Redesigning a minibinder against a Bacillales CRISPR-associated protein

The target is a CRISPR-associated protein from Bacillales, possibly a single domain of it: MSVRTMVLLFSHSLMSEQEEEARERWRVGRFAALPAELQERWSQIPPEGPFPADWLDPIWNWIEQETVPGDLVLVHGEPGAILLAVAWCRRHGRIPLYATTRREYTSVPRPDGGVENRHVFRHVQFREYPSLPDDAGIFPSD

The starting design is an 84-residue minibinder: GLIEYLRGLSPEEFVNFVHEQGYPYYYAYEEALEAAENADGDAEAAEAALAAAEADYEQFIYMLYYLYEAYENGEDFDFFFDRH

Predicted complex (target, then binder):
């Protein structure tokens, strides 16, 4: 069976367009949101002091139990947490993704005859966090 | 240079660097999002602030990827994944 799980390391609900792309392009058949206690850990990383080294350990254990290599992990959040999640995925054969959106401005008529300007976010696509080939040389060694 | 400095950090120090450098962008984005969701006054101003904070956060995320790739090519993250 080639159906994948997408784990959601994500603090917001998926948009319909995101779910559609996941199912159609990435062959996702199951979305796995963190249980409430783990979602709290992902969303509430302590801001003061150094990154707490063991804070996310229960999340790694849960992902390993809920997925297999080749499955997807949508990663958005605190930058240190993103770094660790991407590193974990690469180490364990999961595919770390992020979503891109486009901010659009639209004018919506009000019932009183005025105009309301609104920002709407539209999903554009999922991308894998890039993996650089050994010979990419994007950052000089000096 | 910056890449040389980063490659000299331990894995723990690198994660702390990313946390310290990135947290203001993440915090500003999350705070602006909450303000926009709970606006009962100037919703247009709150949404404009959210748009600006999101752009800064997204730019930092792209930069984070480049920093991570530069660092990882020389270092191992076992400290964070193979505890005691």
């Amino acid at each position: 069976m080639s159906v994948r799980t997408m784990v959601l390391l994500f603090s917001h609900s998926l948009m319909s367009e995101q779910e559609e792309e996941a199912r159609e392009r990435w062959r996702v058949g199951r979305f796995a949101a963190l249980p409430a206690e783990l979602q709290e850990r992902w969303s509430q990383i302590p801001p003061e002091g150094p990154f707490p080294a063991d804070w996310l350990d229960p999340i790694w254990n849960w992902i390993e139990q809920e997925t297999v290599p080749g499955d997807l992990v949508l990663v958005h959040g605190e930058p240190g947490a993103i770094l660790l999640a991407v590193a974990w995925c690469r180490r364990h054969g999961r595919i770390p993704l992020y979503a891109t959106t486009r901010r659009e401005y639209t004018s919506v008529p009000r019932p009183d005859g005025g105009v309301e300007n609104r920002h709407v976010f539209r999903h554009v696509q999922f991308r894998e966090y890039p993996s650089l080939p050994d010979d990419a040389g994007i950052f000089p060694s000096d | 240079g910056l890449i040389e400095y980063l490659r000299g950090l331990s894995p723990e120090e690198f994660v702390n660097f990313v946390h310290e450098q990135g947290y203001p962008y993440y915090y500003a984005y999350e705070e602006a999002l909450e303000a926009a969701e709970n606006a009962d006054g100037d919703a247009e101003a709150a949404e404009a602030a959210l748009a600006a904070a999101e752009a800064d956060y997204e730019q930092f995320i792209y930069m984070l990827y480049y920093l991570y790739e530069a660092y990882e090519n020389g270092e191992d993250f076992d400290f964070f994944f193979d505890r005691h």

All structures here are computed models, and the binding outcomes are predictions drawn from them, not measurements.

The first mutant, p.Arg7Leu/p.Gly22Trp, greatly weakens predicted affinity relative to the starting design, which is our reference until a mutant improves on it. The binder's Arg7, in its first helix, has no lasting contact with the target, while Gly22, in the second, grazes the target's Pro79. The mutant cannot be placed reliably on the target. A bulky tryptophan may not fit where glycine sat, but either replacement could be responsible.

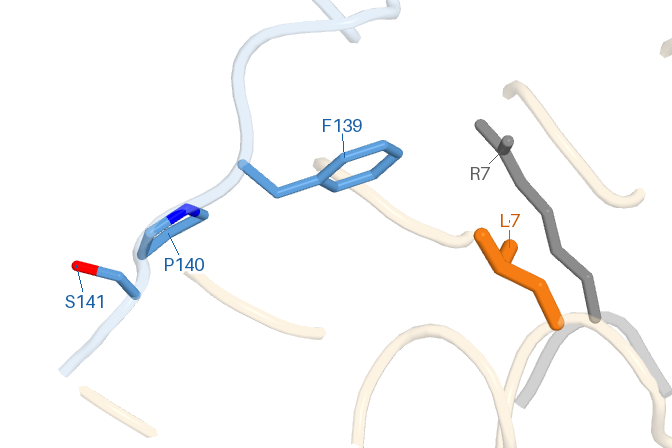
The p.Arg7Leu site near the target's Phe139, Pro140 and Ser141, with the old side chain in gray, the new one in orange and target residues in blue. In every panel, a dashed line is a polar contact in that particular model; the text counts only contacts that most of the models share.

The p.Asp78Glu change is roughly neutral for predicted binding. In the binder's C-terminal loop, Asp78 forms a salt bridge with the target's Arg91, and the longer glutamate does the same. Charge seems to matter more than reach here. The reference stays.

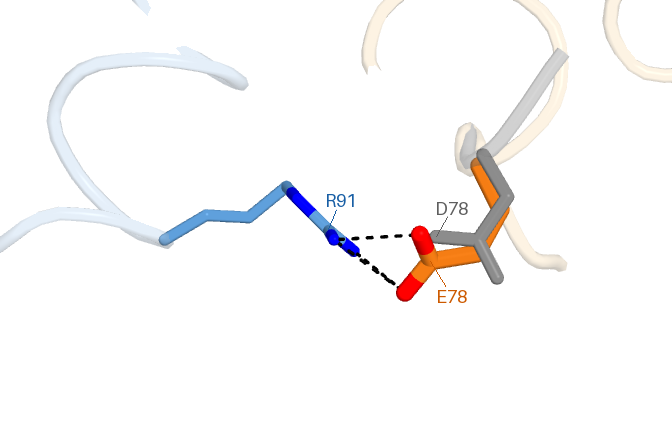
The p.Asp78Glu replacement beside the target's Arg91.

Carrying p.Gly22Asp/p.Glu69Tyr, the binder is predicted to interact more weakly than the reference does. Aspartate puts a charge next to the target's Pro79. Tyrosine removes a third-helix acid that paired with the target's Arg90 and lay against Leu132. Either could be costly, and with no dependable model of the complex we cannot separate them. Both are dropped.

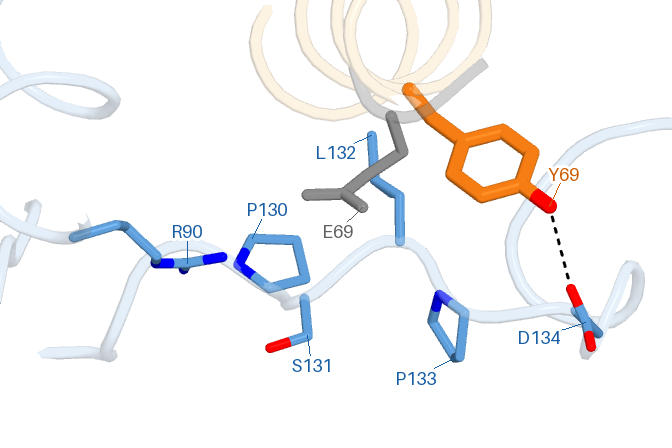
The p.Glu69Tyr replacement near the target's Arg90 and the stretch from Pro130 to Asp134.

Modelled with the target, p.Leu64Ala looks like a much stronger binder. Leu64, in the binder's third helix, rests on the target's Pro79, whereas alanine only brushes Leu83. Elsewhere, the binder's Tyr23 gains a hydrogen bond to the backbone of the target's Ile45, and its Tyr62 meets Ile138, although other contacts go, including the salt bridge from binder Glu72 to Arg90. Perhaps the smaller side chain lets the helices settle better against the target. This mutant becomes the reference.

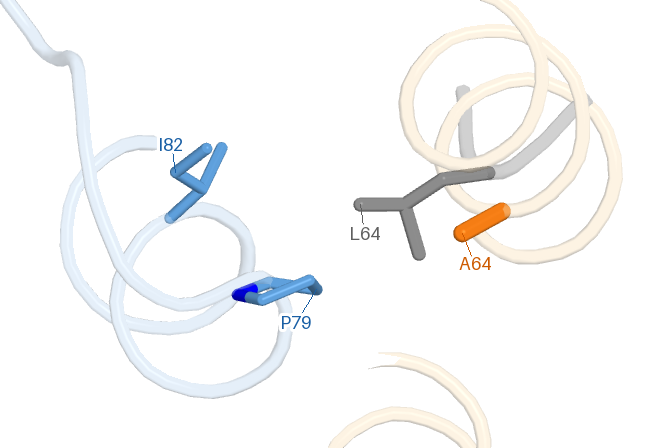
The p.Leu64Ala replacement with the target's Pro79 and Ile82.

With p.Ala43Ser, the predicted hold on the target is neither tighter nor looser. Neither side chain at this third-helix position keeps up a contact with the target, so an added hydroxyl has little to act on. A salt bridge from the binder's Asp76 to the target's Arg91 disappears without evident cost. The reference is unchanged.

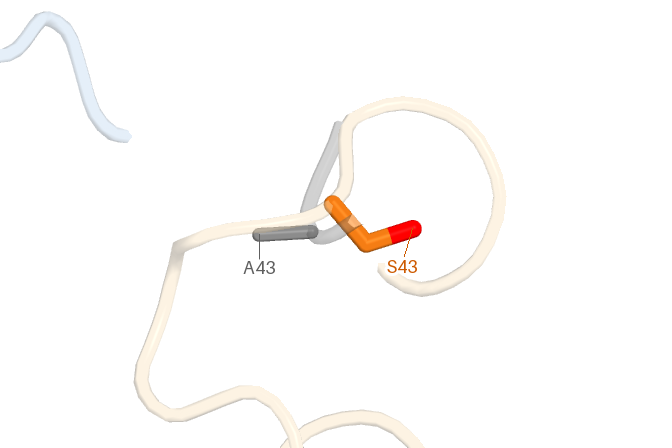
The p.Ala43Ser site, with the old binder laid onto the new pose and no target residue close enough to draw.

For p.Tyr62Val, predicted affinity falls far below the reference. The binder's Tyr62 lies against the target's Ile138, and valine loses that contact. The hydrogen bond from binder Tyr23 and the salt bridge from binder Asp76 also vanish. Valine is short and branches close to the backbone, so it may both lack reach and sit poorly in the third helix. It is not kept.

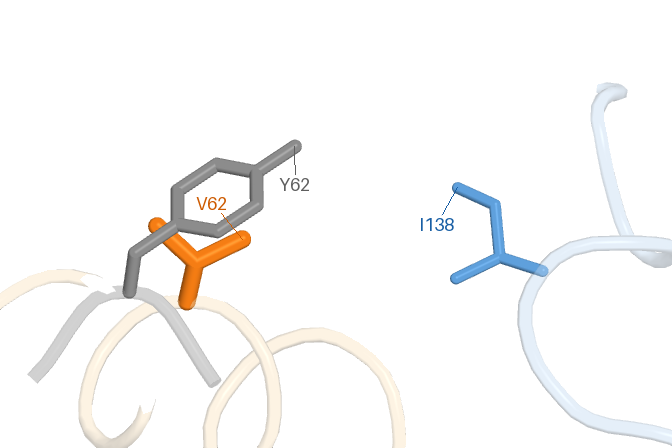
The p.Tyr62Val replacement beside the target's Ile138.

The p.Leu50Tyr/p.Met63Lys mutant weakens predicted affinity. In the binder's third helix, tyrosine makes fuller contact with the target's Phe121 than Leu50 did, but lysine gives up the contact that Met63 had with Phe139. Losing a greasy partner for that aromatic ring could outweigh the gain, though neither replacement is tested alone. We keep the reference.

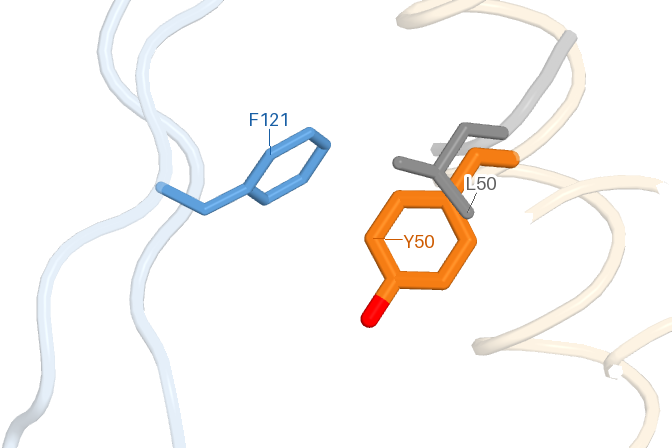
The p.Leu50Tyr replacement beside the target's Phe121.

The p.Asp76Val change hurts predicted binding. It trades the binder's salt bridge to the target's Arg91 for a glancing touch on Leu84. Further along the binder's loop, Phe79 and Arg83 lose interactions with the target's Ala53, and Phe81 leaves Arg91. Since p.Ala43Ser lost the same bridge harmlessly, this wider disturbance of the loop may be the real cost. Asp76 stays.

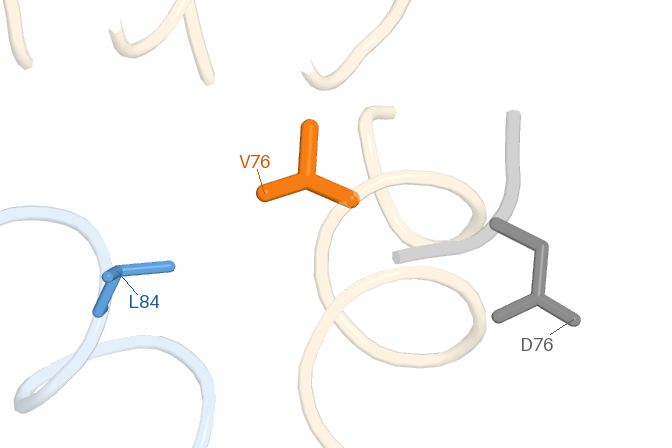
The p.Asp76Val replacement near the target's Leu84, with the old binder laid onto the new pose.

With p.Tyr26Arg, the modelled interaction is far weaker than that of the reference. Tyr26, in the binder's second helix, covers the target's Gly77, Glu78 and Pro79. Arginine might seem a natural partner for the glutamate, yet no trustworthy binding arrangement emerges. This patch probably suits a broad, flat ring better than a flexible charge, and the tyrosine remains.

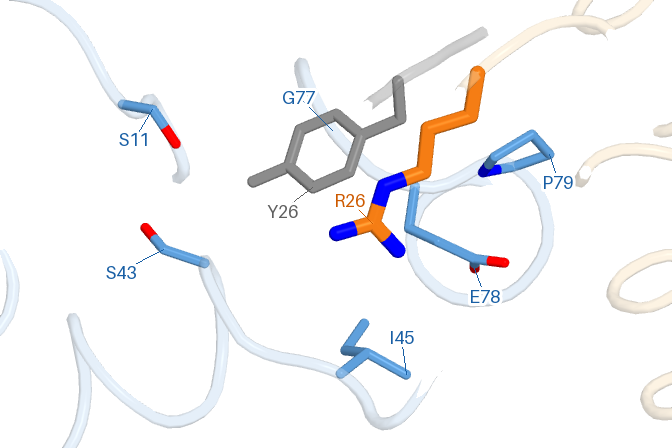
The p.Tyr26Arg replacement among the target's Ser11, Ser43, Ile45, Gly77, Glu78 and Pro79.

The p.Glu47Tyr/p.Tyr65Met mutant appears in the model to be a stronger binder. Both sites lie in the binder's third helix. Position 47 exchanges a salt bridge with the target's Arg118 for ring contact with His119. Tyr65 had hydrogen-bonded to the target's Arg90 and leaned on Tyr129 and Pro130, while methionine keeps Tyr129 and reaches Leu83 and Val86. A flexible, nonpolar side chain plausibly suits that hydrophobic surface, but the credit belongs to the pair. Both carry forward in the new reference.

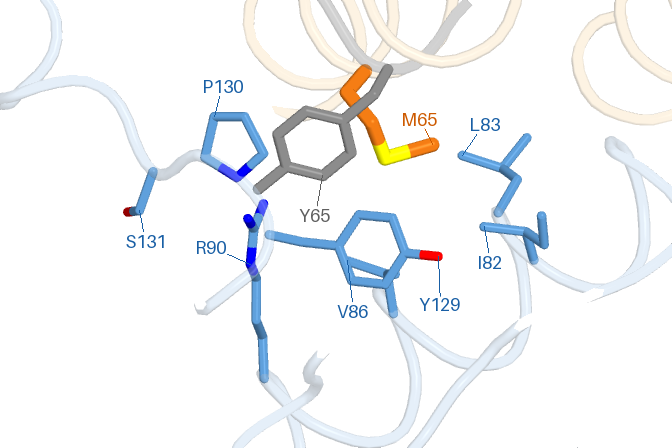
The p.Tyr65Met replacement among the target's Ile82, Leu83, Val86, Arg90, Tyr129, Pro130 and Ser131.

After p.Tyr47Trp, the binder's computed grip is about the same. The larger ring keeps the target's His119 and adds Phe121, while the binder's His19 and Tyr23 lose hydrogen bonds to the target backbone at Gly49 and Ile45. Gains and losses may cancel. Either aromatic seems acceptable, and tyrosine stays.

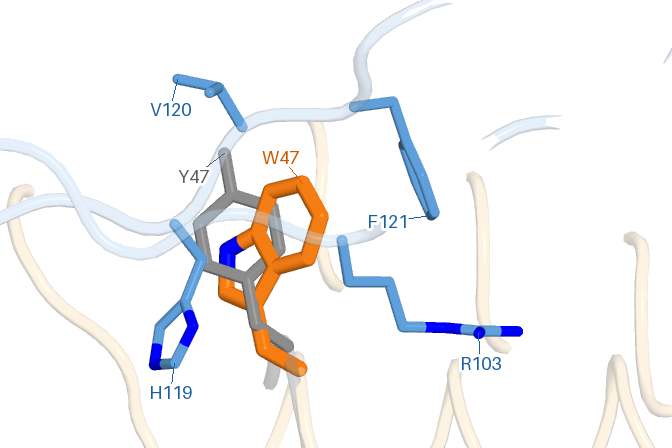
The p.Tyr47Trp replacement with the target's Arg103, His119, Val120 and Phe121.

For p.Tyr62Arg, predicted affinity improves over the reference. In the current reference, the binder's Tyr62 no longer has a persistent target contact, and arginine only skims the target's Leu132. Farther away, the binder's His19, Glu20 and Tyr23 gain contacts with the target's Pro50, Gly49 and Ile45 respectively, while contacts with His12 are lost. Unlike valine, arginine is long and comfortable in a helix, which may help, but its own contacts do not explain the gain. This is the new reference.

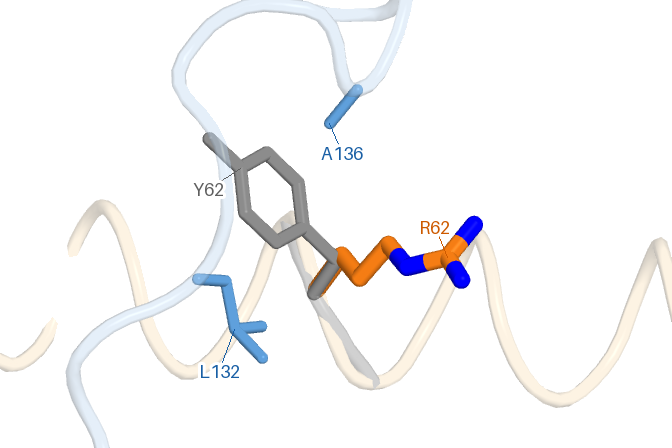
The p.Tyr62Arg replacement near the target's Leu132 and Ala136.

The p.Val15Ile/p.Tyr57Lys mutant sharply weakens predicted affinity. In the binder's second helix, isoleucine touches the same target residues as Val15, namely Phe51, Leu83 and Leu84. In the third, lysine preserves the hydrogen bond from Tyr57 to the backbone of the target's Gly77, but loses the ring's contacts with His76 and Pro79. The newly gained contacts of binder residues 19, 20 and 23 also go. The missing ring is a plausible cause, though crowding by isoleucine cannot be excluded. Neither is kept.

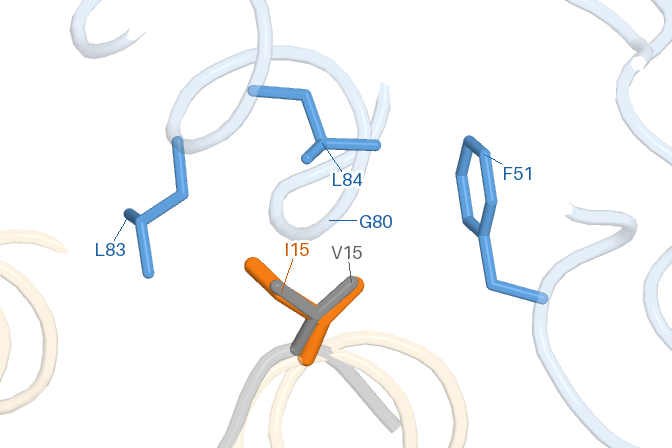
The p.Val15Ile replacement with the target's Phe51, Gly80, Leu83 and Leu84.

The p.Ala43Ser/p.Tyr71Phe change makes little difference to predicted binding. The binder's Ser43 now just reaches the target's His119, and loop position 71 stays out of regular contact with either ring. Both sites seem peripheral enough to tolerate adding or removing a hydroxyl. The reference stands.

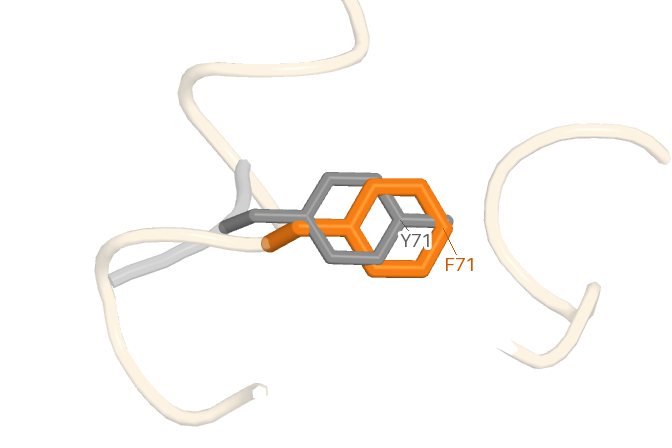
The p.Tyr71Phe site, with no target residue close enough to draw.

Carrying p.Gly22Thr, the binder is expected to interact far more weakly than the reference. The light touch of the binder's Gly22 on the target's Pro79 gives way to a complex that cannot be modelled with confidence, as happened in the mutants containing tryptophan or aspartate here. This time the replacement is alone, which suggests that the site has little room for a side chain. Glycine stays.

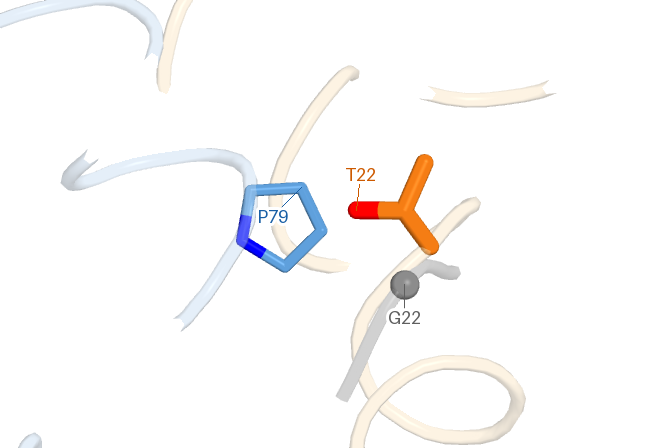
The p.Gly22Thr replacement beside the target's Pro79.

In its modelled complex, p.Phe77Leu seems a weaker binder. Phe77, in the binder's C-terminal loop, sits against the target's Ala87, and leucine keeps that contact while adding Leu83. However, the binder's His19 and Glu20 lose interactions with the target's loop at Pro46, Gly49 and Pro50. The local contacts do not account for the decline, though the ring may help position the binder as a whole. Phenylalanine is retained.

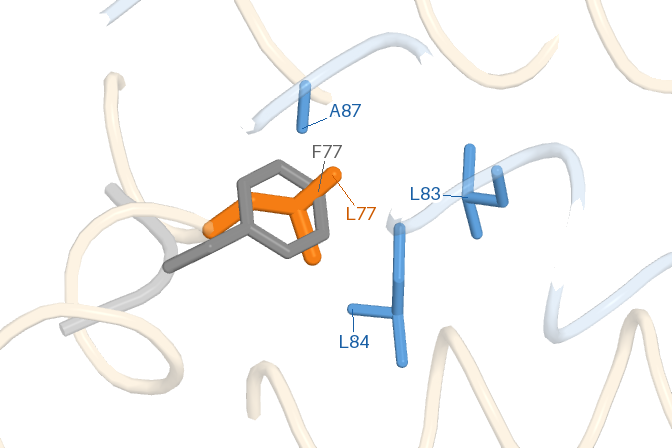
The p.Phe77Leu replacement with the target's Leu83, Leu84 and Ala87.

With p.Glu54Lys, the predicted hold is essentially unchanged. Glu54, in the binder's third helix, only grazes the target's Thr101 and Phe121. Lysine hydrogen-bonds to the former and lies along the latter, yet brings no net gain, so this position appears to tolerate either charge. The reference stays.

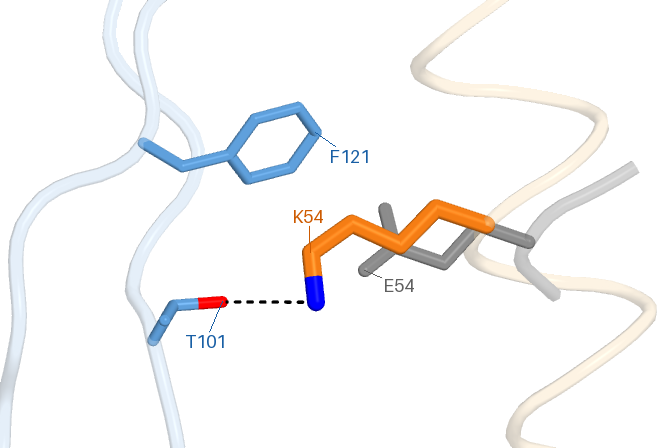
The p.Glu54Lys replacement with the target's Thr101 and Phe121.

The best design overall is p.Glu47Tyr/p.Tyr62Arg/p.Leu64Ala/p.Tyr65Met, which has a confidently modelled interface and is predicted to bind far better than the starting design: GLIEYLRGLSPEEFVNFVHEQGYPYYYAYEEALEAAENADGDAEAAYAALAAAEADYEQFIRMAMYLYEAYENGEDFDFFFDRH

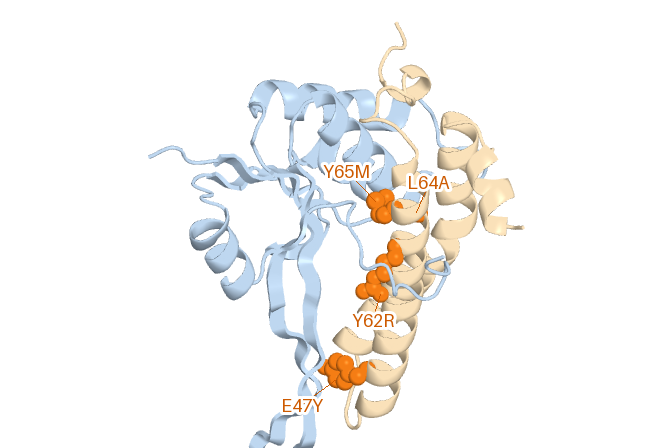
The whole final complex, with the target in pale blue, the binder in pale orange and the side chains that differ from the start as orange spheres.

The predictions favor a binder that covers the target's surface around Pro79, Leu83, Leu84 and Ala87 with well-fitted, largely nonpolar side chains. The binder's Phe14, Val15, Val18, Phe60, Ile61, Met65 and Tyr68 provide much of that cover, with the rings of Tyr26 and Tyr57 over the target's 76–79 stretch. Small residues matter too, with glycine favored at binder position 22 and alanine over leucine at 64.

Around that core, the models use the binder's Asn16, His19 and Tyr23 to hydrogen-bond to the backbone of the target's 45–51 loop. They place an aromatic at binder position 47 against the target's His119, and Met63, Tyr66 and Leu67 against its Phe139, while position 62 does best with a long arginine. The binder's C-terminal loop contributes Phe77, Phe79, Phe80 and Phe81. Its Arg83 pairs with the target's Asp57, and the binder's acids at 69, 78 and 82 meet the target's Arg90 and Arg91.

The predictions argue against enlarging binder residue 22, putting arginine at 26 or valine at 62 or 76, and trading Phe77 for leucine. Less certainly, since they were tested only in pairs, they discourage lysine at 57 or 63 and tyrosine at 69. Positions 43, 54 and 71 tolerate the replacements tried, and an extra local contact is not by itself enough to improve predicted binding.